Swapping side chains on a minibinder for a BLUF domain protein

The starting design is a helical minibinder of 66 residues that has no well-defined place on its target, a BLUF domain-containing protein from an unclassified Methyloligella. All structures and binding outcomes here are computed, not measured.

Target sequence: MALFRLAYISTSTINGSPEDHRRELGAILLSARTNNEKAQITGALLATKDRFTQVLEGDRVAVEQTYARIAANPRHKDLTLLLAEEIQKREFPQWSMAYIDPTHTAEQAVAEVAQGLPVAGGASKLRGLLAMMADMVSEEKAPDVKTNAA

Starting design: SEIEKLNEKLQKAIKNRKEKGALKKAEELLKELRKYAKETKDEQVKNILEGMIYIAETVRYEIKNQ

Each step makes its swaps in the running best, initially the starting design, and compares the variant with it. Residues belong to the binder unless identified as the target's.

Step 1. For binding to the target, is the variant with E4V and I48A an upgrade or a downgrade? Prediction: a downgrade. Glu4 in helix 1 gives up its charge, and Ile48 in helix 3 loses much of its hydrophobic bulk. Neither design has a reliable placement, so contacts cannot explain the drop. The swaps are discarded.

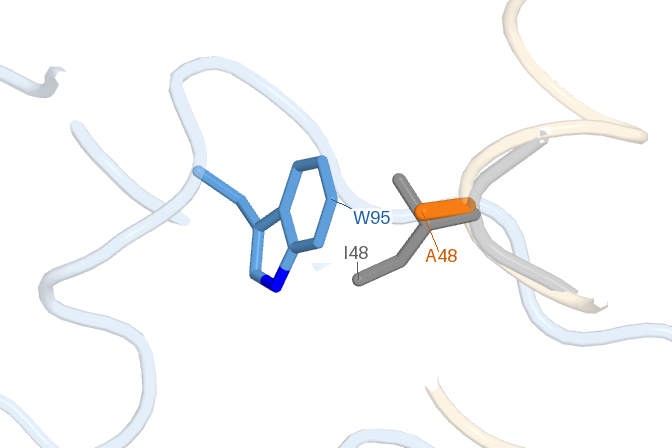
I48A near target Trp95, with the old binder laid onto the new pose; in close-ups the old side chain is gray, the new one orange and the target's residues blue. Here and below, any dashes link polar atoms that lie close in one sampled model; some don't hold up in repeat predictions, and the text doesn't count them.

Step 2. Were the binder to carry N7S and I14E, how would it fare? Prediction: likely worse than the running best. Helix 1 gets a smaller polar residue at 7 and an acid in place of hydrophobic Ile14. Losing that nonpolar surface may matter, but the binder's position remains uncertain, and neither swap is kept.

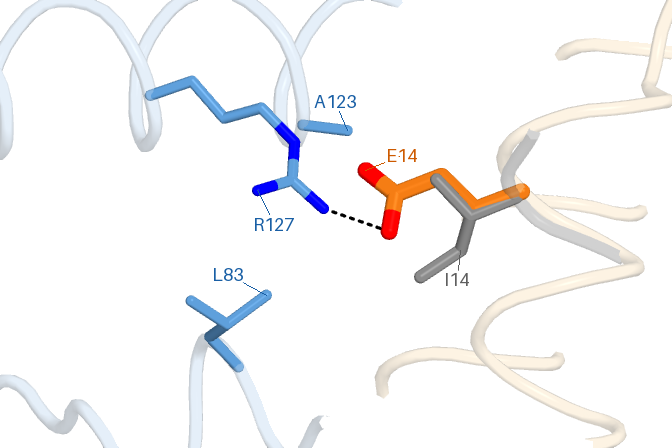
I14E with target Leu83, Ala123 and Arg127, the old binder laid onto the new pose.

Step 3. Would you expect N7L and E50Q to help the binder engage the target? Prediction: no, they should hinder engagement. Leucine removes the hydrogen-bonding amide at 7, while glutamine neutralizes Glu50 in helix 3. No dependable interface emerges to show why this hurts, and the starting design stays.

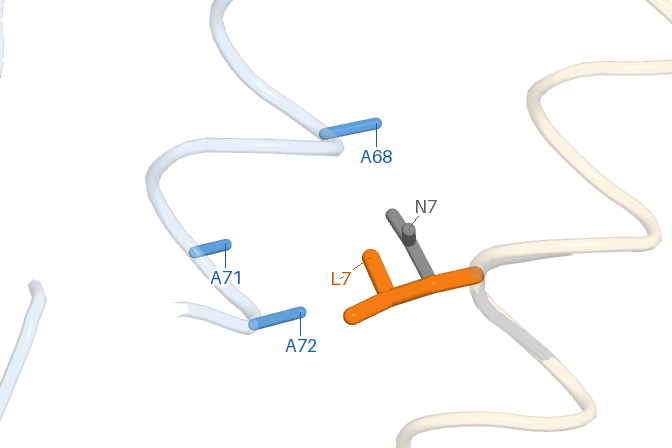
N7L with target Ala68, Ala71 and Ala72, the old binder laid onto the new pose.

Step 4. Does binding get worse or better with I3V and Q11N? Prediction: worse, most likely. Each swap shortens a helix 1 side chain by one carbon. Both new residues suit a helix less well, a possible cost, though there are no trustworthy contacts to consult. Both are dropped.

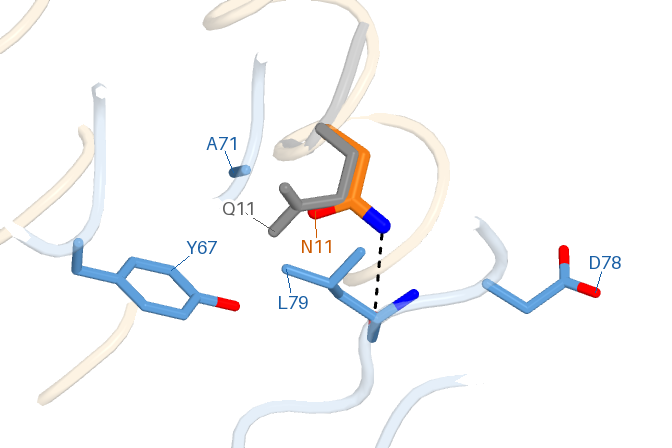
Q11N with target Tyr67, Ala71, Asp78 and Leu79, the old binder laid onto the new pose.

Step 5. Would E50Y and I55R hurt the binder's grip on the target? Prediction: yes, they would weaken it. Helix 3 trades an acid for an aromatic ring and a hydrophobic residue for a long cation. The binder still finds no definite site, leaving the cause open, and the pair is set aside.

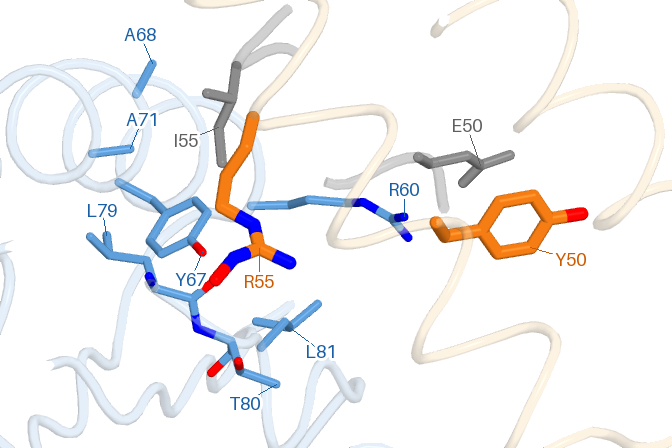
I55R and E50Y with target residues including Arg60, Tyr67, Leu79 and Leu81.

Step 6. Is the variant with R17T and Y54A an upgrade or a downgrade for binding? Prediction: neither; a sideways move. Removing the charge of loop residue Arg17 and the ring of Tyr54 in helix 3 leaves the placement unresolved. Neither side chain seems essential to the starting design, which remains the running best.

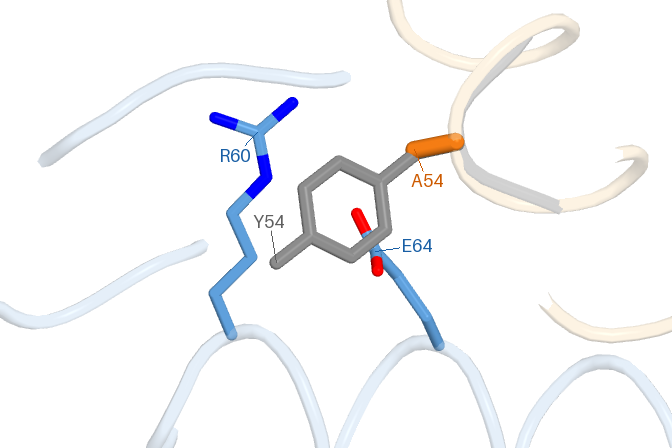
Y54A with target Arg60 and Glu64, the old binder laid onto the new pose.

Step 7. With T58N and E62D, how would the binder fare against the target? Prediction: likely worse than the running best. Both swaps put short polar side chains, modest helix formers, late in helix 3. With no settled pose before or after, the loss cannot be traced to a contact. Neither is retained.

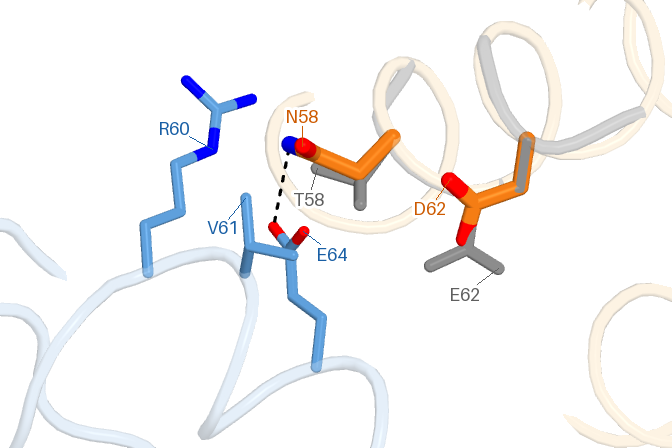
T58N and E62D with target Arg60, Val61 and Glu64, the old binder laid onto the new pose.

Step 8. Should N7F and I48Y help the binder engage the target? Prediction: no, they should get in the way. Helices 1 and 3 each gain an aromatic ring. Rings can bury a large area given a suitable hollow, but these produce no convincing fit, and the variant is discarded.

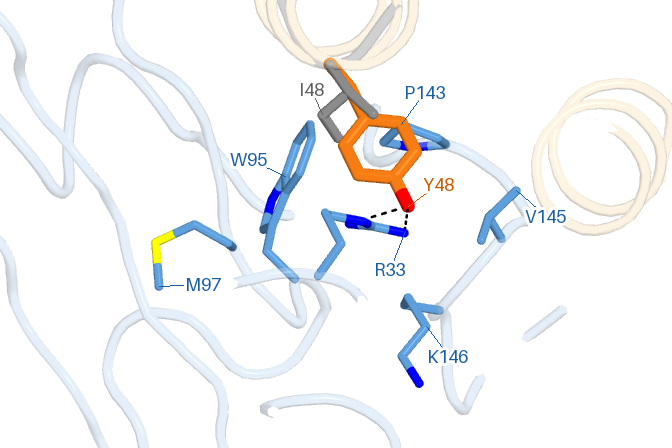
I48Y with target residues including Arg33, Trp95 and Met97, the old binder laid onto the new pose.

Step 9. Do E4S and Y54W make binding worse or better? Prediction: worse, most likely. Position 4 becomes small and neutral, while position 54 gains a larger ring system. The binder's location is still in doubt, so no interface explanation is available. The starting design stands.

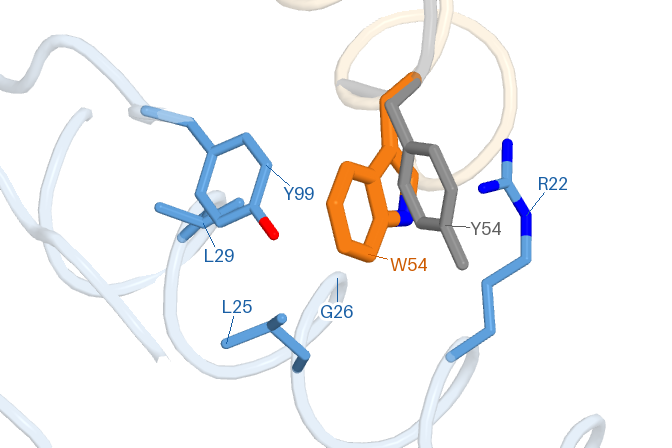
Y54W with target Arg22, Leu25, Gly26, Leu29 and Tyr99, the old binder laid onto the new pose.

Step 10. Would Q11P and Y54R hurt the binder's grip? Prediction: no, they would improve it. A well-defined pose now appears. Pro11 rests against target Leu79, while Arg54 lies along target Phe4, Arg60 and Glu64 and forms a salt bridge with that glutamate, despite the like charge of target Arg60 nearby. Tyrosine, alanine and tryptophan cannot make this bridge, so it plausibly helps locate the binder, although proline may contribute too. Both swaps enter the running best.

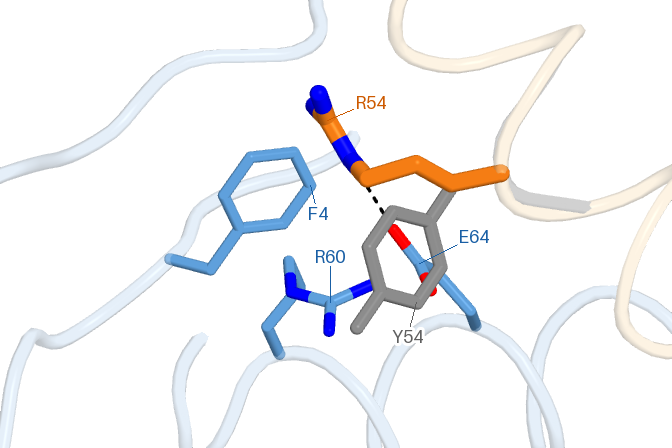
Y54R with target Phe4, Arg60 and Glu64, the old binder laid onto the new pose.

Step 11. For binding, do N7Q and N47G amount to an upgrade or a downgrade? Prediction: neither; a sideways move. Like Asn7, Gln7 leans on target Thr80 and hydrogen-bonds to the backbone of target Leu81, both in a strand. Position 47 in helix 3 only grazes target Ala84 either way. Elsewhere, gains such as Ile14 reaching target Tyr67 appear to offset losses such as Arg54's packing against target Arg60 and Glu64. The running best is unchanged.

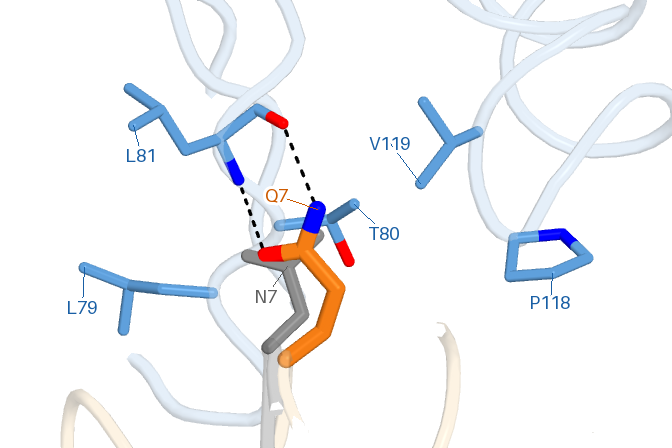
N7Q with target Leu79, Thr80, Leu81, Pro118 and Val119.

Step 12. Were the binder to carry N47H and M52Y, how would it fare? Prediction: likely far worse than the running best. Beforehand, Asn47 brushes target Ala84 and Met52, also in helix 3, nestles against target Leu81; afterward, the defined pose is gone. Rigid rings may crowd a strand surface that flexible methionine can accommodate, though either swap could be responsible. Both are rejected.

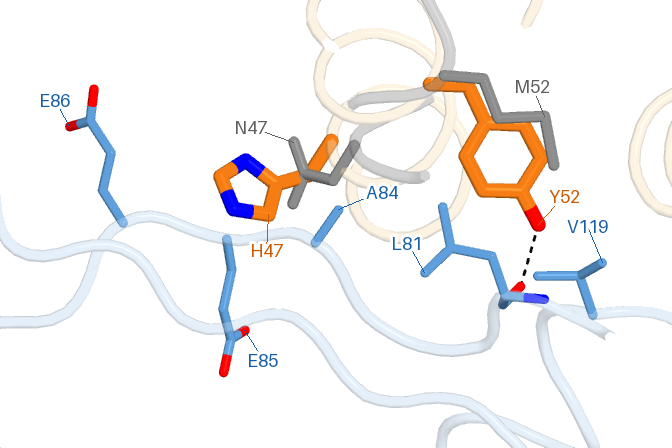
M52Y and N47H with target Leu81, Ala84, Glu85, Glu86 and Val119.

Step 13. Would you expect E8K and R60Q to help engagement? Prediction: no, engagement seems unaffected. The binder's Glu8 in helix 1 and its Arg60 in helix 3 make no lasting contact with the target, and neither do their replacements. That probably explains why these charge changes are tolerated. They are not carried forward.

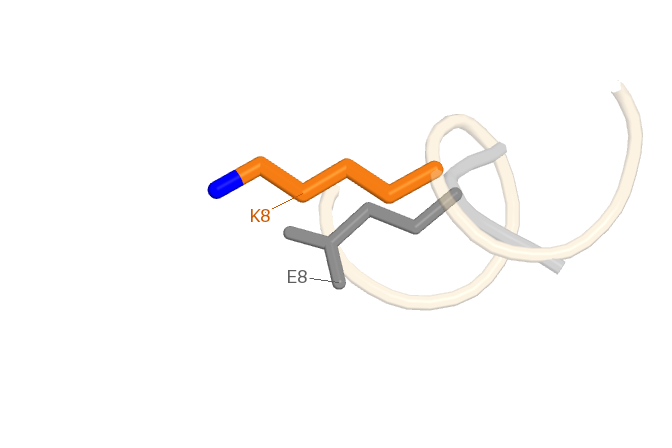
E8K, with no target residue close enough to be drawn.

Step 14. Is binding worse or better with I14Y and R54Q? Prediction: worse, most likely. Ile14 had been lying on a helical patch of target Ala68, Ala71 and Ala72, where tyrosine may be too large. Glutamine cannot preserve Arg54's salt bridge to target Glu64. The placement becomes uncertain, either change could account for it, and both are dropped.

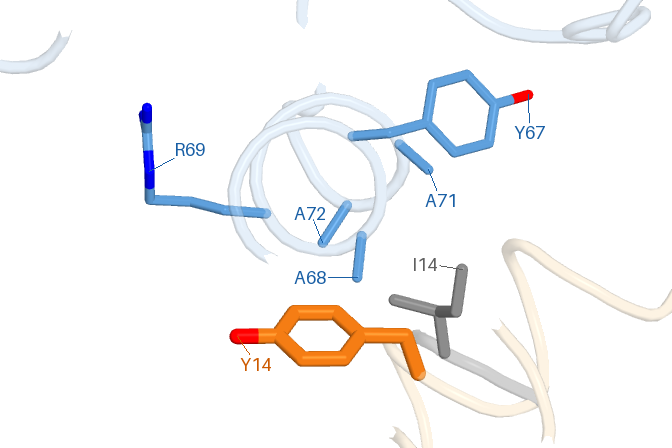
I14Y with target Tyr67, Ala68, Arg69, Ala71 and Ala72.

Step 15. Would Q44W and I55W hurt the binder's grip? Prediction: yes, they would weaken it greatly. In the running best, helix 3 sets Gln44 against target Ala123 and Ile55 against target Glu64 and Tyr67. With tryptophan at both positions, no reliable pose survives, suggesting that at least one lacks room for it. Neither swap stays.

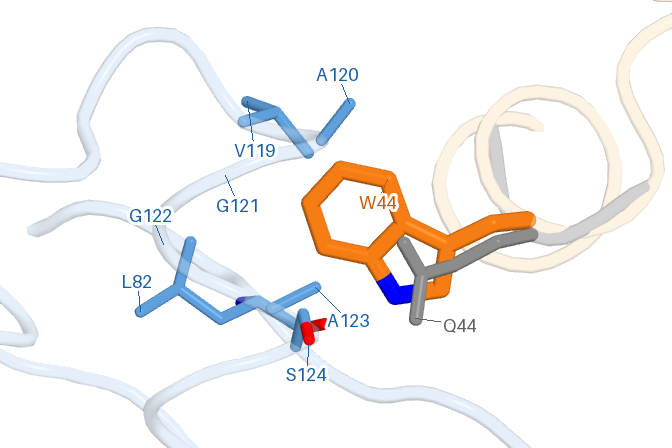
Q44W with target residues including Leu82, Val119 and Ala123, the variant laid onto the earlier design's pose.

Step 16. Is the variant with E4M and Q44M an upgrade or a downgrade for binding? Prediction: a downgrade. Met4 keeps the contact with target Pro118 and adds target Leu117; Met44 keeps target Ala123 and adds target Ser124. However, Met52 leaves target Leu81, and Arg54 loses its salt bridge to target Glu64. The added contacts seem to come at the expense of more useful ones, and the pair is discarded.

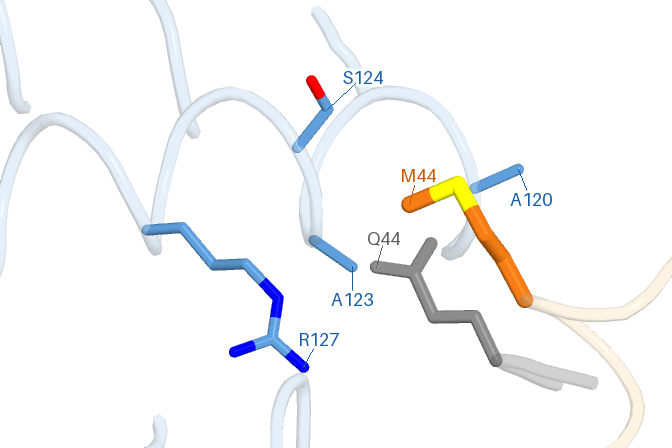
Q44M with target Ala120, Ala123, Ser124 and Arg127.

Step 17. Carrying N7Q and V45A, how would the binder fare? Prediction: likely better than the running best. Gln7 preserves the contact with target Thr80 and the hydrogen bond to the target's Leu81 backbone. Ala45 in helix 3 skims target Val119, where valine had no consistent partner. Ile3 now meets target Pro118 and Ile55 reaches target Leu6 and Leu81, while Ile48 leaves target Leu81 and Arg54 stops packing against target Glu64. Since N7Q brought no gain alongside N47G, the smaller, helix-friendly alanine may be what helps, but neither swap is tested alone. Both are kept.

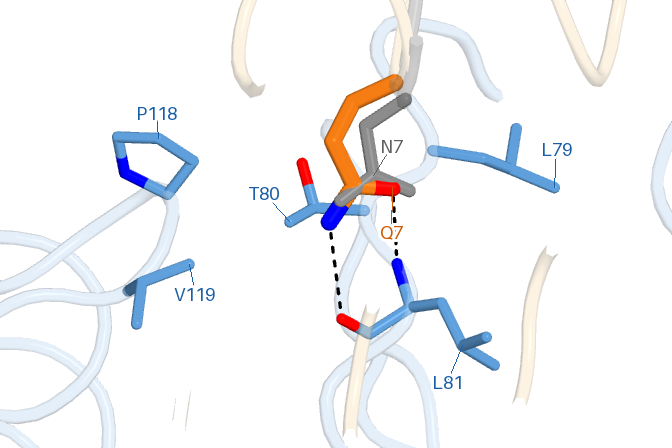
N7Q with target Leu79, Thr80, Leu81, Pro118 and Val119.

Step 18. Would you expect K18R and G51A to help engagement? Prediction: yes, they should help a great deal. Loop position 18 makes no persistent target contact with either residue. In helix 3, Gly51 lightly touches target Leu81 and Ala84, and Ala51 extends that light contact to target Leu6 and Glu64. Gln7 and Ile48 now press on target Leu81, and Lys15 hydrogen-bonds to the target's His76 backbone. Ile3, Gln44 and Arg54 lose their packing with target Pro118, Ala123 and Phe4, respectively. Alanine's methyl group plausibly fills a small gap and steadies the helix, although a role for Arg18 cannot be excluded. Both join the running best.

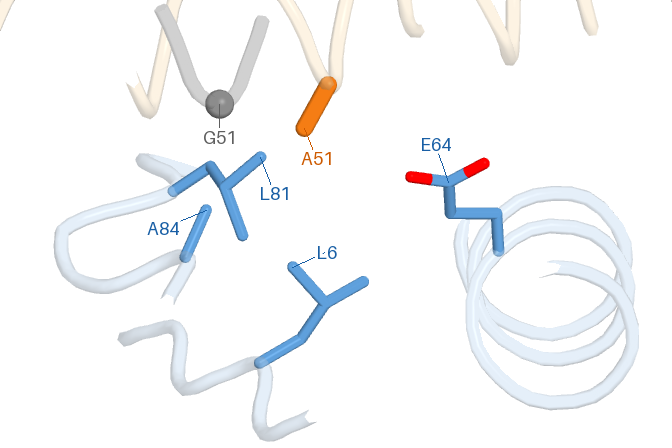
G51A with target Leu6, Glu64, Leu81 and Ala84.

Step 19. Does binding get worse or better with P11L and K15R? Prediction: better, most likely. Pro11 only brushes target Ala71 and Leu79, whereas Leu11 sits firmly against them and restores a backbone NH to helix 1. Arg15 gives up lysine's packing against target Ala72 but hydrogen-bonds to the backbone of target Ala71 and Asn73 as well as His76. Its branched tip seems well suited to the carbonyls where a target helix turns into a loop. Ile3 also gains target Val119. Either swap or both may drive the gain, and both are kept.

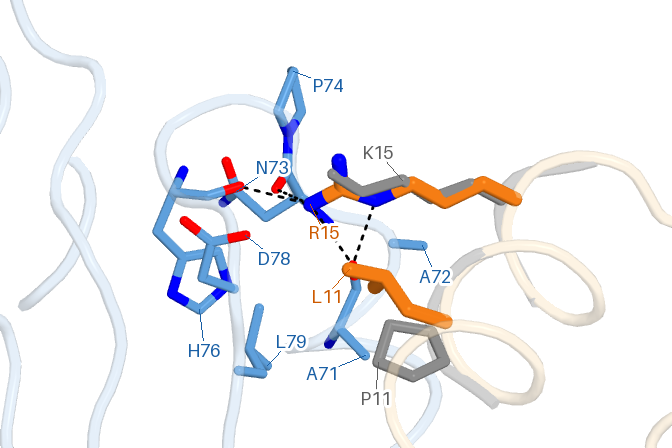
K15R and P11L with target residues including Ala71, Asn73, His76 and Leu79.

The step 19 variant is the best design overall, with a confidently modelled interface and far better predicted binding than the start. Relative to the starting design it carries N7Q, Q11L, K15R, K18R, V45A, G51A and Y54R.

Final design: SEIEKLQEKLLKAIRNRREKGALKKAEELLKELRKYAKETKDEQAKNILEAMIRIAETVRYEIKNQ

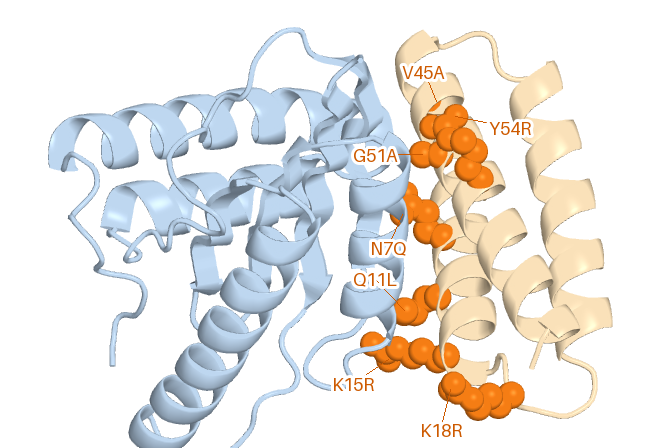
The whole final complex, with the target pale blue, the binder pale orange and the side chains that differ from the start shown as orange spheres.

For this target, the predictions favor an interface built from binder helices 1 and 3, with aliphatic side chains on its nonpolar patches. Leu11 covers target Ala71 and Leu79, Ile14 covers target Ala68 and Ala72, Ile48 meets target Leu81 and Leu82, and Ile55 lies against target Glu64 and Tyr67. Ser1, Ile3 and Glu4 rest on the target's Pro118 and Val119 region. Small alanines appear to suit positions 45 and 51.

The favored polar residues have specific partners. Amides at 7 and 44 hydrogen-bond to the backbone of target Leu81 and Leu82, respectively. Arginine at 15 engages the backbone of target Ala71, Asn73 and His76, and arginine at 54 supplies the positive charge that pairs with target Glu64.

The predictions argue against large rings at 14, 44, 47, 52 and 55, and against changes that cost the Arg54 salt bridge, even when they add contacts elsewhere. Because every swap is tested with a partner, these cautions are firmer for the pairs than for any single position.